# Fitting an antibody to the RNAP delta factor

The site on this target, the RNAP delta factor from Clostridiales Family XVII. Incertae Sedis, sets acidic side chains and polar loops beside aliphatic and aromatic ones. A binder must cover the greasy surface while repaying every polar group it strips of water. All structures and binding effects described here come from computation, not from experiment.

Target sequence: MQVTDAAYEVLKEHGQPMEVQDLLDETLRKLGQDREARQVARIYTEINLDVRFQYRGNSMWGLKEWLPKSVAKGSTGRSGGYDDEENGDVEEDEG

Starting antibody Fv: VH: QVQLQESGGDLVKPGGSLRLSCAASGFTFSSYSMNWVRQAPGKGLEWLSSIRHKSDRTNYADSVKGRFTISRDNAKNSLYLQMNSLRAEDTAVYYCARPRSPYSPSTPFEYWGQGTLVTVSS VL: QSALTQPPSASGSPGQSVTISCTGTSSDIGAWHFLSWYQQHPGKAPKLMIYEASKRASGVPDRFSGSKSGNTASLTVSGLQAEDEADYFCSSYTLLSGYVFGGGTKLTVL

Co-folded model of the target and the binder:
């Protein structure tokens, strides 16, 4: 199982944003792996690079699919524009 | 307004024990992870331990693991550090610190107490 | 143990800008979500200045700014004032081990 597929399943099953430590713990559990520094760093790096995940600020992560499509797309047609919002400045209920 | 007040710092002999307290007010204590950080005289900051809002997760720096125990009492808005097997290198000012955001134990420390001095000397 | 490396000192004249660096040697600094800066005056508790590498904490003047490039974060103090003379610490949250602090930089205003 790919690391990011496991993390995606964890968030999908949780149904709402997770604090980073909870997300990492559940991802490691689903992978059957111990909490080791190299694996933790790898998982976090891969989550940050995967377009399915959205950093919500204040150590919270969610799925990009949970954002309204018109908000996530933006008027420029560049979905990458919403990567700037991963700094956590947008309230969750602005959708 | 948010206030954190440490107490319990004292002079103690090597091998001794000491319990520090941190009284919190001006915020919903039970919504925040809490932390202990120390600073030896003339030295930098060293994070020691954290405890989540429901006490369901604790973490310790390697330098104190097995000797120090963090705990909290949400009904009393109080954080504690039980320090056992004290050594000379544990001499420091001890701060309690609150992260900037509720339910987010990984955010930096927005509020600090003024510290309590622990001296470990024969 | 992973370390955040800071120069031990920095200096500048009033009105100038000074930049203090913080270089990570651990895998956790690369995300920048956990990188912060604290100011500490002698005898006082630290004060949070910058969080998430570049966001100012409440009440921090805009002459304090944070930036990042590669494995290095930077704190820039522009329009340097006498009260900016203090120790400055970077910090990160290591996802395995908890928080870590850099060794600190003593900023002197000449």
């Amino acid at each position: 199982m790919q690391v990011t597929d496991a993390a995606y399943e964890v968030l999908k099953e949780h149904g709402q944003p997770m604090e980073v430590q909870d997300l990492l713990d559940e991802t490691l559990r689903k992978l059957g792996q111990d909490r080791e520094a190299r694996q933790v760093a790898r998982i976090y790096t891969e989550i940050n690079l995967d377009v399915r995940f959205q950093y919500r600020g204040n150590s919270m992560w969610g799925l990009k699919e949970w954002l309204p499509k018109s908000v996530a797309k933006g008027s420029t047609g560049r979905s990458g524009g919403y990567d700037d919002e991963e700094n956590g400045d947008v309230e969750e209920d602005e959708g | 307004q948010v206030q954190l007040q440490e107490s319990g710092g004292d002079l103690v002999k090597p091998g001794g024990s000491l319990r520090l307290s941190c009284a919190a007010s001006g915020f919903t204590f039970s919504s925040y992870s809490m932390n202990w950080v120390r600073q030896a005289p003339g030295k930098g900051l060293e994070w020691l331990s954290s405890i989540r809002h429901k006490s369901d997760r604790t973490n310790y720096a390697d330098s104190v693991k097995g000797r120090f125990t963090i705990s909290r009492d949400n009904a009393k808005n109080s954080l504690y550090l039980q320090m056992n097997s004290l050594r000379a290198e544990d001499t420091a000012v001890y701060y309690c610190a609150r992260p900037r955001s509720p339910y987010s134990p990984s955010t930096p420390f927005e509020y600090w107490g003024q510290g309590t001095l622990v001296t470990v000397s024969s | 143990q992973s370390a955040l490396t800071q120069p031990p000192s920095a200096s500048g004249s009033p009105g100038q800008s000074v930049t203090i660096s913080c270089t990570g040697t651990s895998s956790d600094i690369g995300a920048w979500h956990f990188l912060s800066w604290y100011q500490q005056h002698p005898g006082k508790a630290p004060k949070l200045m910058i969080y998430e590498a570049s966001k100012r904490a409440s009440g921090v003047p805009d002459r304090f700014s944070g930036s990042k490039s590669g494995n290095t974060a930077s704190l820039t103090v522009s329009g340097l004032q006498a009260e900016d003379e203090a120790d400055y610490f970077c910090s990160s949250y290591t996802l395995l081990s908890g928080y870590v602090f850099g060794g600190g930089t003593k900023l002197t205003v000449l």

Numbering is sequential along each chain. Antibody residues are marked heavy-chain or light-chain, and each round is compared with the incumbent, the best design so far.

## Round 1

Problem: What does heavy-chain Ser106Tyr do in CDR-H3?

Solution: It is predicted to weaken binding. The serine hydrogen-bonds to target Glu19, and a bulky ring may be unable to put its hydroxyl in the same place. The variant cannot be docked reliably, so its contacts are unknown.

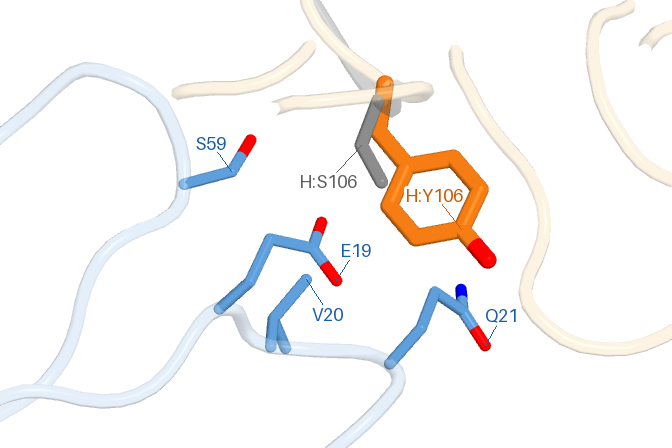
Heavy-chain Ser106Tyr overlaid on the earlier pose near target Glu19 and Ser59, with the old side chain gray, the new one orange and target residues blue. These views use one predicted model apiece and draw its polar contacts as dashes; the discussion ignores those that don't recur across predictions.

## Round 2

Problem: How does light-chain His33Trp fare in CDR-L1?

Solution: The swap is computed to be unfavorable. Histidine hydrogen-bonds to target Tyr44 and rests against Tyr55 and Trp61. The larger indole may not fit among these rings, though the modelled complex is too uncertain to tell.

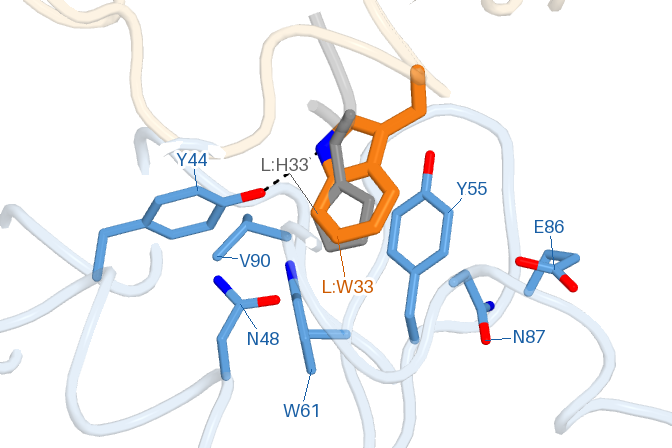
Light-chain His33Trp with target Tyr44, Tyr55 and Trp61.

## Round 3

Problem: What follows from heavy-chain Thr107Ile + light-chain Glu52Pro?

Solution: The pair is expected to hurt. The threonine lies against target Asn58, while the CDR-L2 glutamate hydrogen-bonds to target Tyr55 and the Asn58 backbone. Proline's side chain cannot make those bonds, but no dependable structure emerges and neither swap can be singled out.

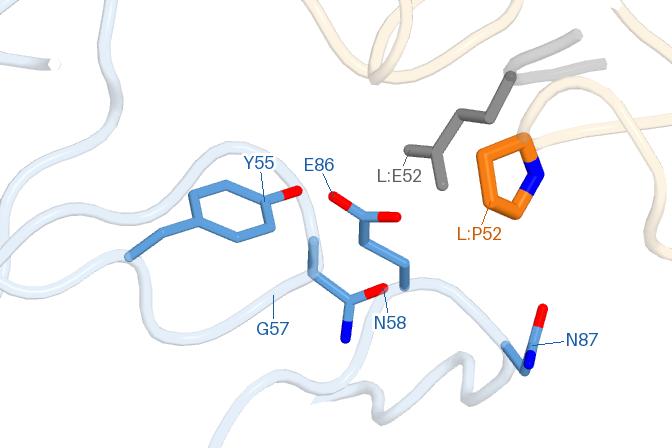
Light-chain Glu52Pro near target Tyr55, Gly57 and Asn58.

## Round 4

Problem: What is the effect of light-chain Glu52Tyr + Leu95Glu?

Solution: Together they are predicted to be harmful. The CDR-L3 leucine sits among target Val20, Leu24, Val40 and Tyr44, where burying a charge should be costly. The carboxylate that bonds to target Tyr55 also goes. With the binding mode unresolved, either could be responsible.

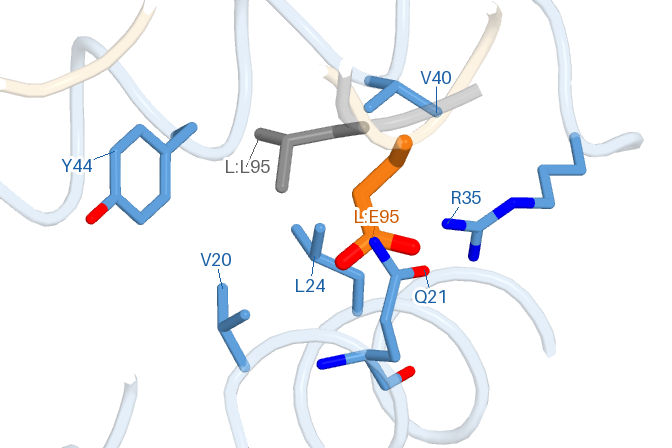
Light-chain Leu95Glu overlaid on the earlier pose among target Val20, Leu24, Val40 and Tyr44.

## Round 5

Problem: What happens with light-chain Glu52Trp?

Solution: Binding is predicted to weaken, again without a trustworthy placement. Tryptophan cannot accept hydrogen bonds as a carboxylate does, which suggests that target Tyr55 and the Asn58 backbone prefer an acceptor to a large ring.

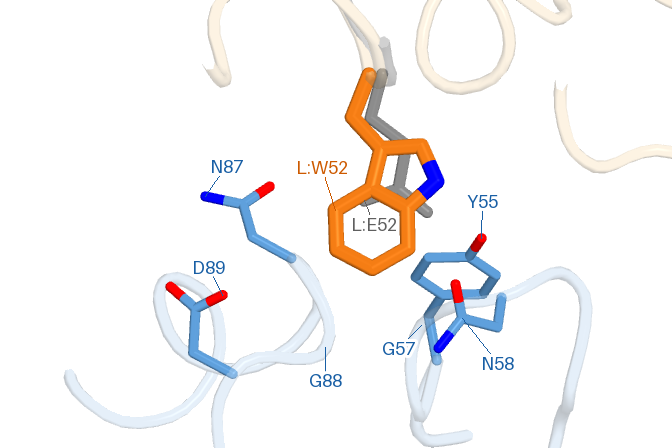
Light-chain Glu52Trp overlaid on the earlier pose near target Tyr55, Gly57 and Asn58.

## Round 6

Problem: How does heavy-chain Tyr103Arg + Ser106Gly compare?

Solution: This combination is computed to be unfavorable. The tyrosine only grazes target Glu19, whereas the serine hydrogen-bonds to it. Glycine removes that hydroxyl and may loosen CDR-H3, but the model is too unsettled to show what either new residue does.

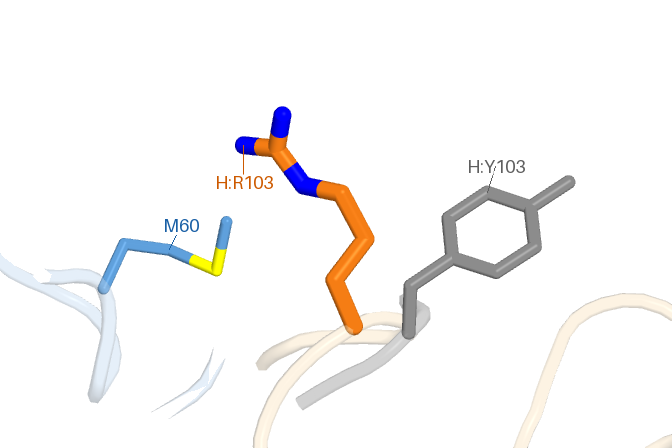
Heavy-chain Tyr103Arg overlaid on the earlier pose near target Met60.

## Round 7

Problem: What does heavy-chain Ser101Ile do in CDR-H3?

Solution: It is predicted to strengthen binding greatly and becomes the incumbent. Serine both touches and hydrogen-bonds to target Asn58; isoleucine keeps only the packing. The antibody shifts, and heavy-chain Ser104 trades its bond to the Asn58 backbone for one to target Glu19. The branched side chain may cover Asn58 better or steady the loop.

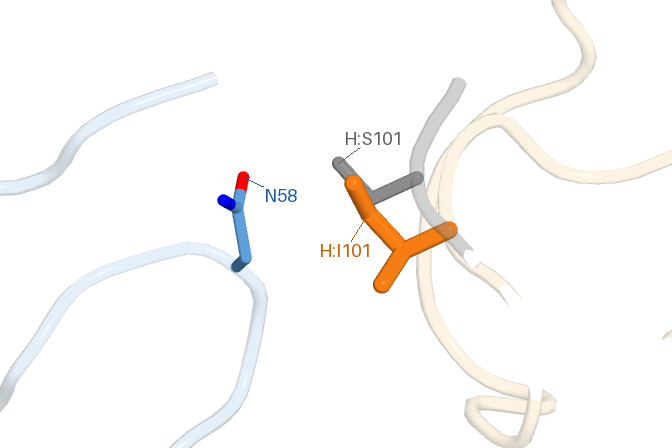
Heavy-chain Ser101Ile beside target Asn58.

## Round 8

Problem: What comes of heavy-chain Ile101Gly + light-chain His33Arg?

Solution: The pair is expected to hurt badly. Glycine has no side chain to lay against target Asn58, and arginine puts a long, charged group where histidine meets target Tyr44, Tyr55 and Trp61. No credible complex is found, and the blame cannot be divided.

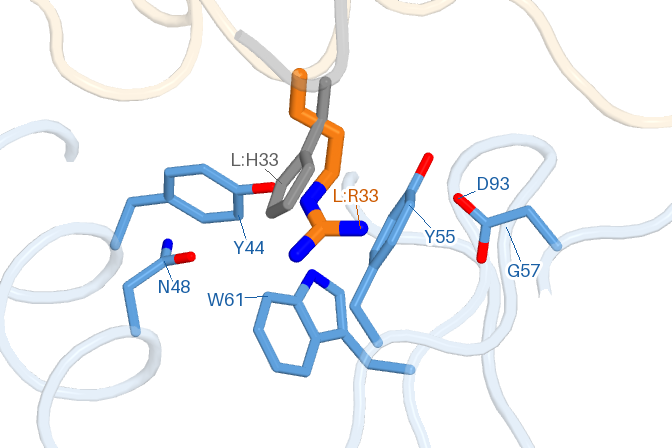
Light-chain His33Arg overlaid on the earlier pose near target Tyr44, Tyr55 and Trp61.

## Round 9

Problem: How does light-chain His33Ser fare?

Solution: A large weakening of binding is predicted. Serine still touches target Tyr55 but loses the Tyr44 hydrogen bond and the Trp61 contact, and the antibody moves. Since tryptophan also fares worse, this spot seems to favor histidine's particular size and polarity.

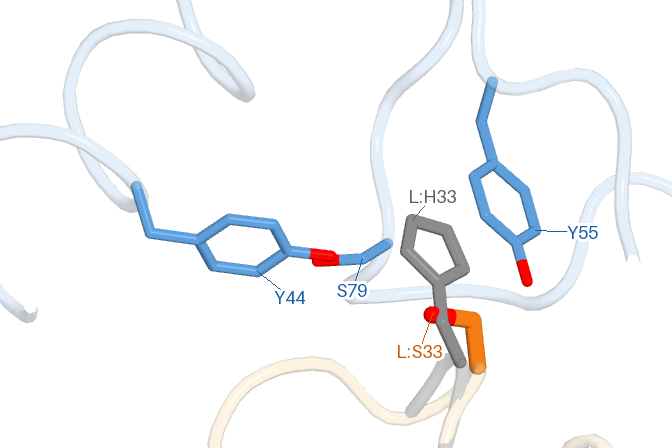
Light-chain His33Ser near target Tyr44 and Tyr55, with the old binder overlaid on the new pose.

## Round 10

Problem: What is the effect of heavy-chain Arg52Ser in CDR-H2?

Solution: The swap is predicted to be harmful. Arginine forms a salt bridge with target Asp22, while the short, neutral serine makes no lasting contact. Heavy-chain Arg57 no longer sits close to the like charge of target Arg35, but that relief apparently fails to repay the lost bridge.

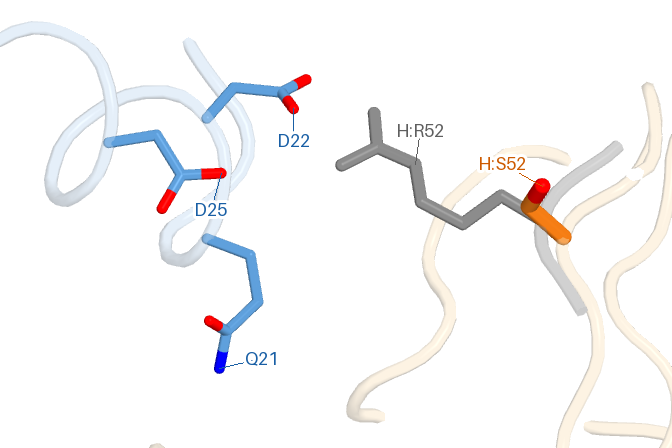
Heavy-chain Arg52Ser near target Gln21, Asp22 and Asp25.

## Round 11

Problem: What happens with heavy-chain Thr107Leu?

Solution: It is computed to be strongly unfavorable. Both residues lie against target Asn58, so the local contact does not explain this. Elsewhere, heavy-chain Ser104 loses its bond to target Glu19 and light-chain Phe34 leaves target Val20, hinting that leucine disturbs neighboring loops.

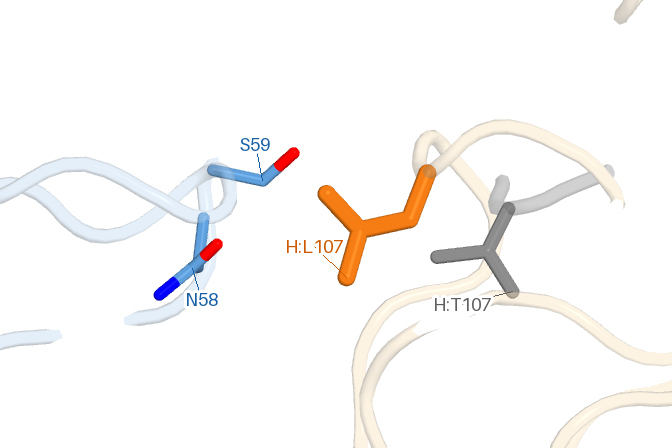
Heavy-chain Thr107Leu beside target Asn58 and Ser59.

## Round 12

Problem: What follows from heavy-chain Ser106Tyr + light-chain Tyr93Lys?

Solution: These swaps are expected to hurt. At heavy-chain 106, hydrogen bonds to target Glu19 and Ser59 give way to packing against Glu19 and Gln21. Light-chain 93 moves from target Gln21 to Val20, which offers lysine no opposite charge. The antibody also shifts, and neither swap's share is clear.

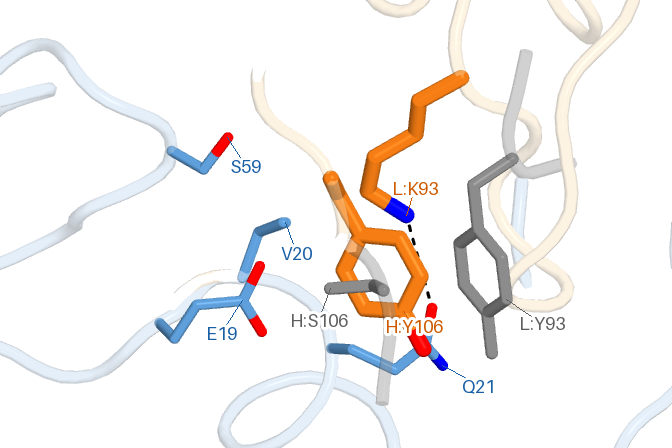
Heavy-chain Ser106Tyr + light-chain Tyr93Lys with target Glu19, Val20, Gln21 and Ser59.

## Round 13

Problem: What does light-chain Ala31Tyr do in CDR-L1?

Solution: It is expected to help, and the variant takes over as incumbent. Alanine hardly reaches target Tyr44 and Asn48; tyrosine lies against both and hydrogen-bonds to Thr45, plausibly filling unused space along that helix. As the antibody resettles, light-chain Trp32 meets target Tyr55 and heavy-chain Arg52 gains a salt bridge to target Asp25.

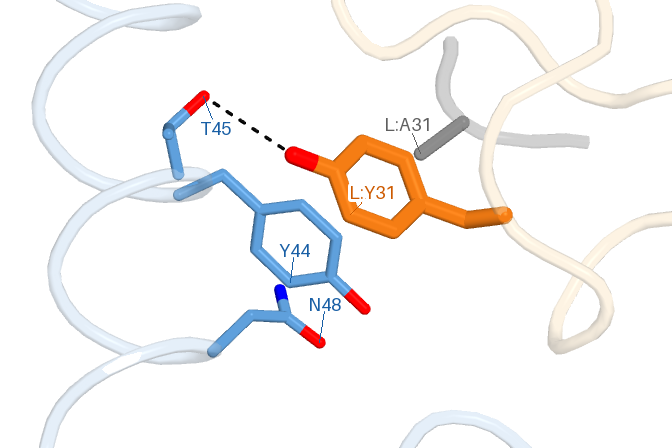
Light-chain Ala31Tyr with target Tyr44, Thr45 and Asn48.

## Round 14

Problem: How does light-chain Phe34Trp + Glu52Asn compare?

Solution: The pair is predicted to weaken binding sharply. Tryptophan keeps phenylalanine's contacts with target Val20 and Tyr44. Asparagine gives up the glutamate's hold on target Tyr55, Gly57 and Asn58, touching Asp84 instead, and the heavy-chain salt bridges rearrange as the antibody shifts. Losing the glutamate is a plausible cause, but the indole may contribute.

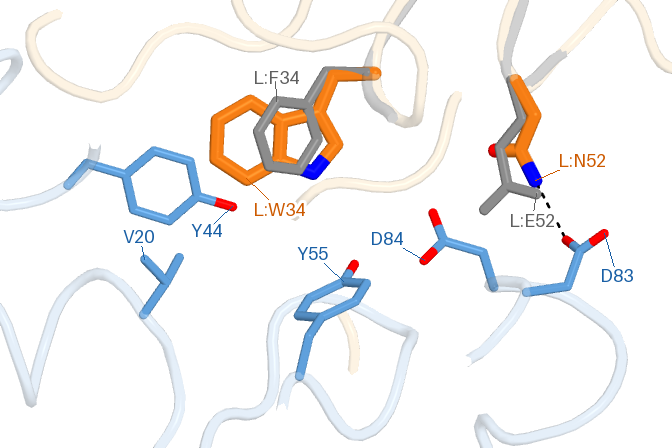
Light-chain Phe34Trp + Glu52Asn near target Val20, Tyr44, Tyr55 and Asp84, with the old binder overlaid on the new pose.

## Round 15

Problem: What is the effect of light-chain Leu96Glu in CDR-L3?

Solution: It is predicted to be very harmful. Leucine covers target Ala37 and Val40, whereas glutamate retains only Ala37 and forms no salt bridge with nearby Arg35. An unpaired charge on a nonpolar surface probably costs more than it returns.

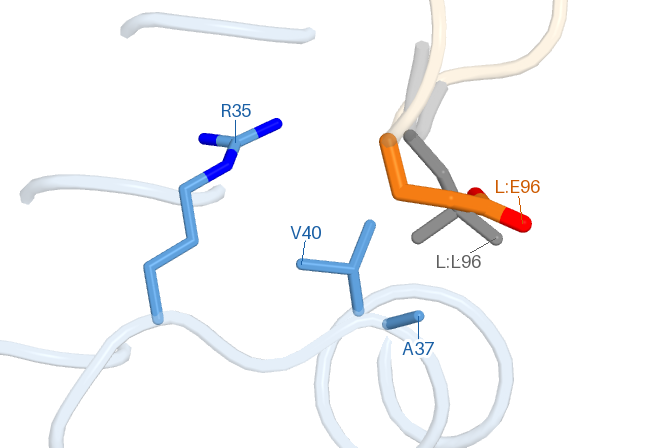
Light-chain Leu96Glu near target Arg35, Ala37 and Val40.

## Round 16

Problem: How does light-chain Tyr31Asp fare?

Solution: The swap is computed to be highly unfavorable. Aspartate touches target Tyr44 and hydrogen-bonds to Asn48, but the Thr45 bond goes, and light-chain Trp32 leaves target Tyr55 as the antibody moves. Alanine and aspartate both trail tyrosine, suggesting that reach and ring surface matter here.

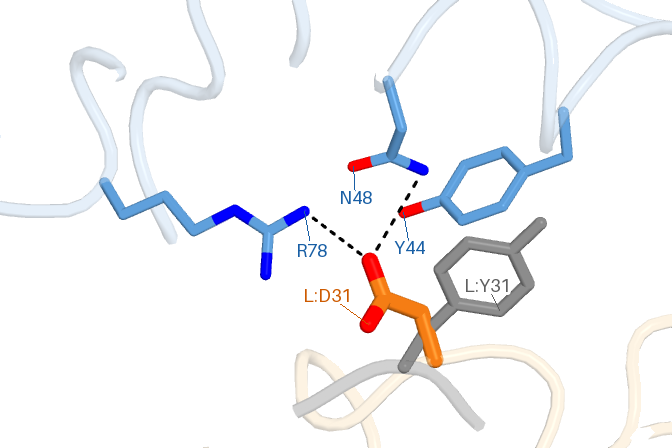
Light-chain Tyr31Asp near target Tyr44 and Asn48, with the old binder overlaid on the new pose.

## Round 17

Problem: What comes of heavy-chain Ser104Ala + light-chain Leu95Phe?

Solution: The pair is predicted to strengthen binding and becomes the incumbent. Alanine stays against target Glu19 without serine's hydrogen bond. Where leucine touches target Val40 and Tyr44, phenylalanine also reaches Val20, Leu24 and Ala41, though the backbone bond to Arg35 is lost. The antibody shifts, and heavy-chain Ser106 gives up its bonds to target Glu19 and Ser59. Fuller nonpolar packing may outweigh these losses, but neither swap is tested alone.

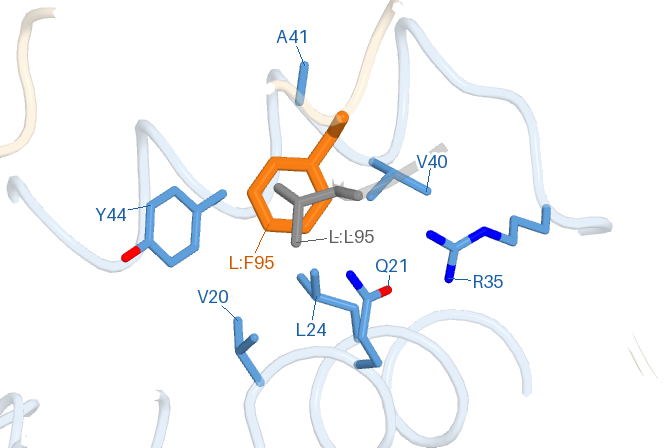
Light-chain Leu95Phe among target Val20, Leu24, Val40, Ala41 and Tyr44.

## The resulting design

The best design carries heavy-chain Ser101Ile + Ser104Ala and light-chain Ala31Tyr + Leu95Phe. Its interface is modelled with confidence, and it is predicted to bind far better than the start.

Final sequence: VH: QVQLQESGGDLVKPGGSLRLSCAASGFTFSSYSMNWVRQAPGKGLEWLSSIRHKSDRTNYADSVKGRFTISRDNAKNSLYLQMNSLRAEDTAVYYCARPRIPYAPSTPFEYWGQGTLVTVSS VL: QSALTQPPSASGSPGQSVTISCTGTSSDIGYWHFLSWYQQHPGKAPKLMIYEASKRASGVPDRFSGSKSGNTASLTVSGLQAEDEADYFCSSYTFLSGYVFGGGTKLTVL

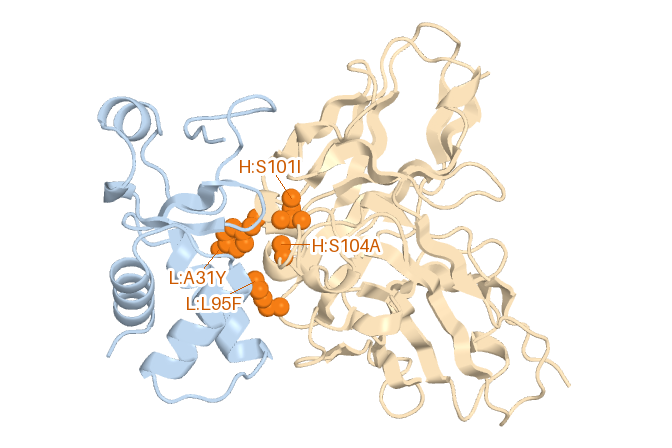
The whole final complex, with the target pale blue, the binder pale orange and side chains that differ from the start as orange spheres.

## What this target wants

The predictions favor nonpolar side chains over the target's helices: phenylalanine at light-chain 95, at least alongside heavy-chain Ala104, for the patch around Val20, Leu24 and Val40, and leucine at light-chain 96 against Ala37. Along target Tyr44 and Asn48, they favor tyrosine at light-chain 31.

Polar contacts appear to need specific partners. Light-chain His33 suits target Tyr44, Tyr55 and Trp61, light-chain Glu52 accepts bonds from target Tyr55 and the Asn58 backbone, and heavy-chain Arg52 pairs with the acidic patch at target Asp22 and Asp25. Against target Asn58, isoleucine is favored at heavy-chain 101.

The predictions argue against acids at light-chain 31 and 96, enlarging or shrinking light-chain His33, replacing light-chain Glu52, removing the charge at heavy-chain 52, and placing tyrosine at heavy-chain 106 or leucine at heavy-chain 107. Added bulk seems to pay only where there is room for it.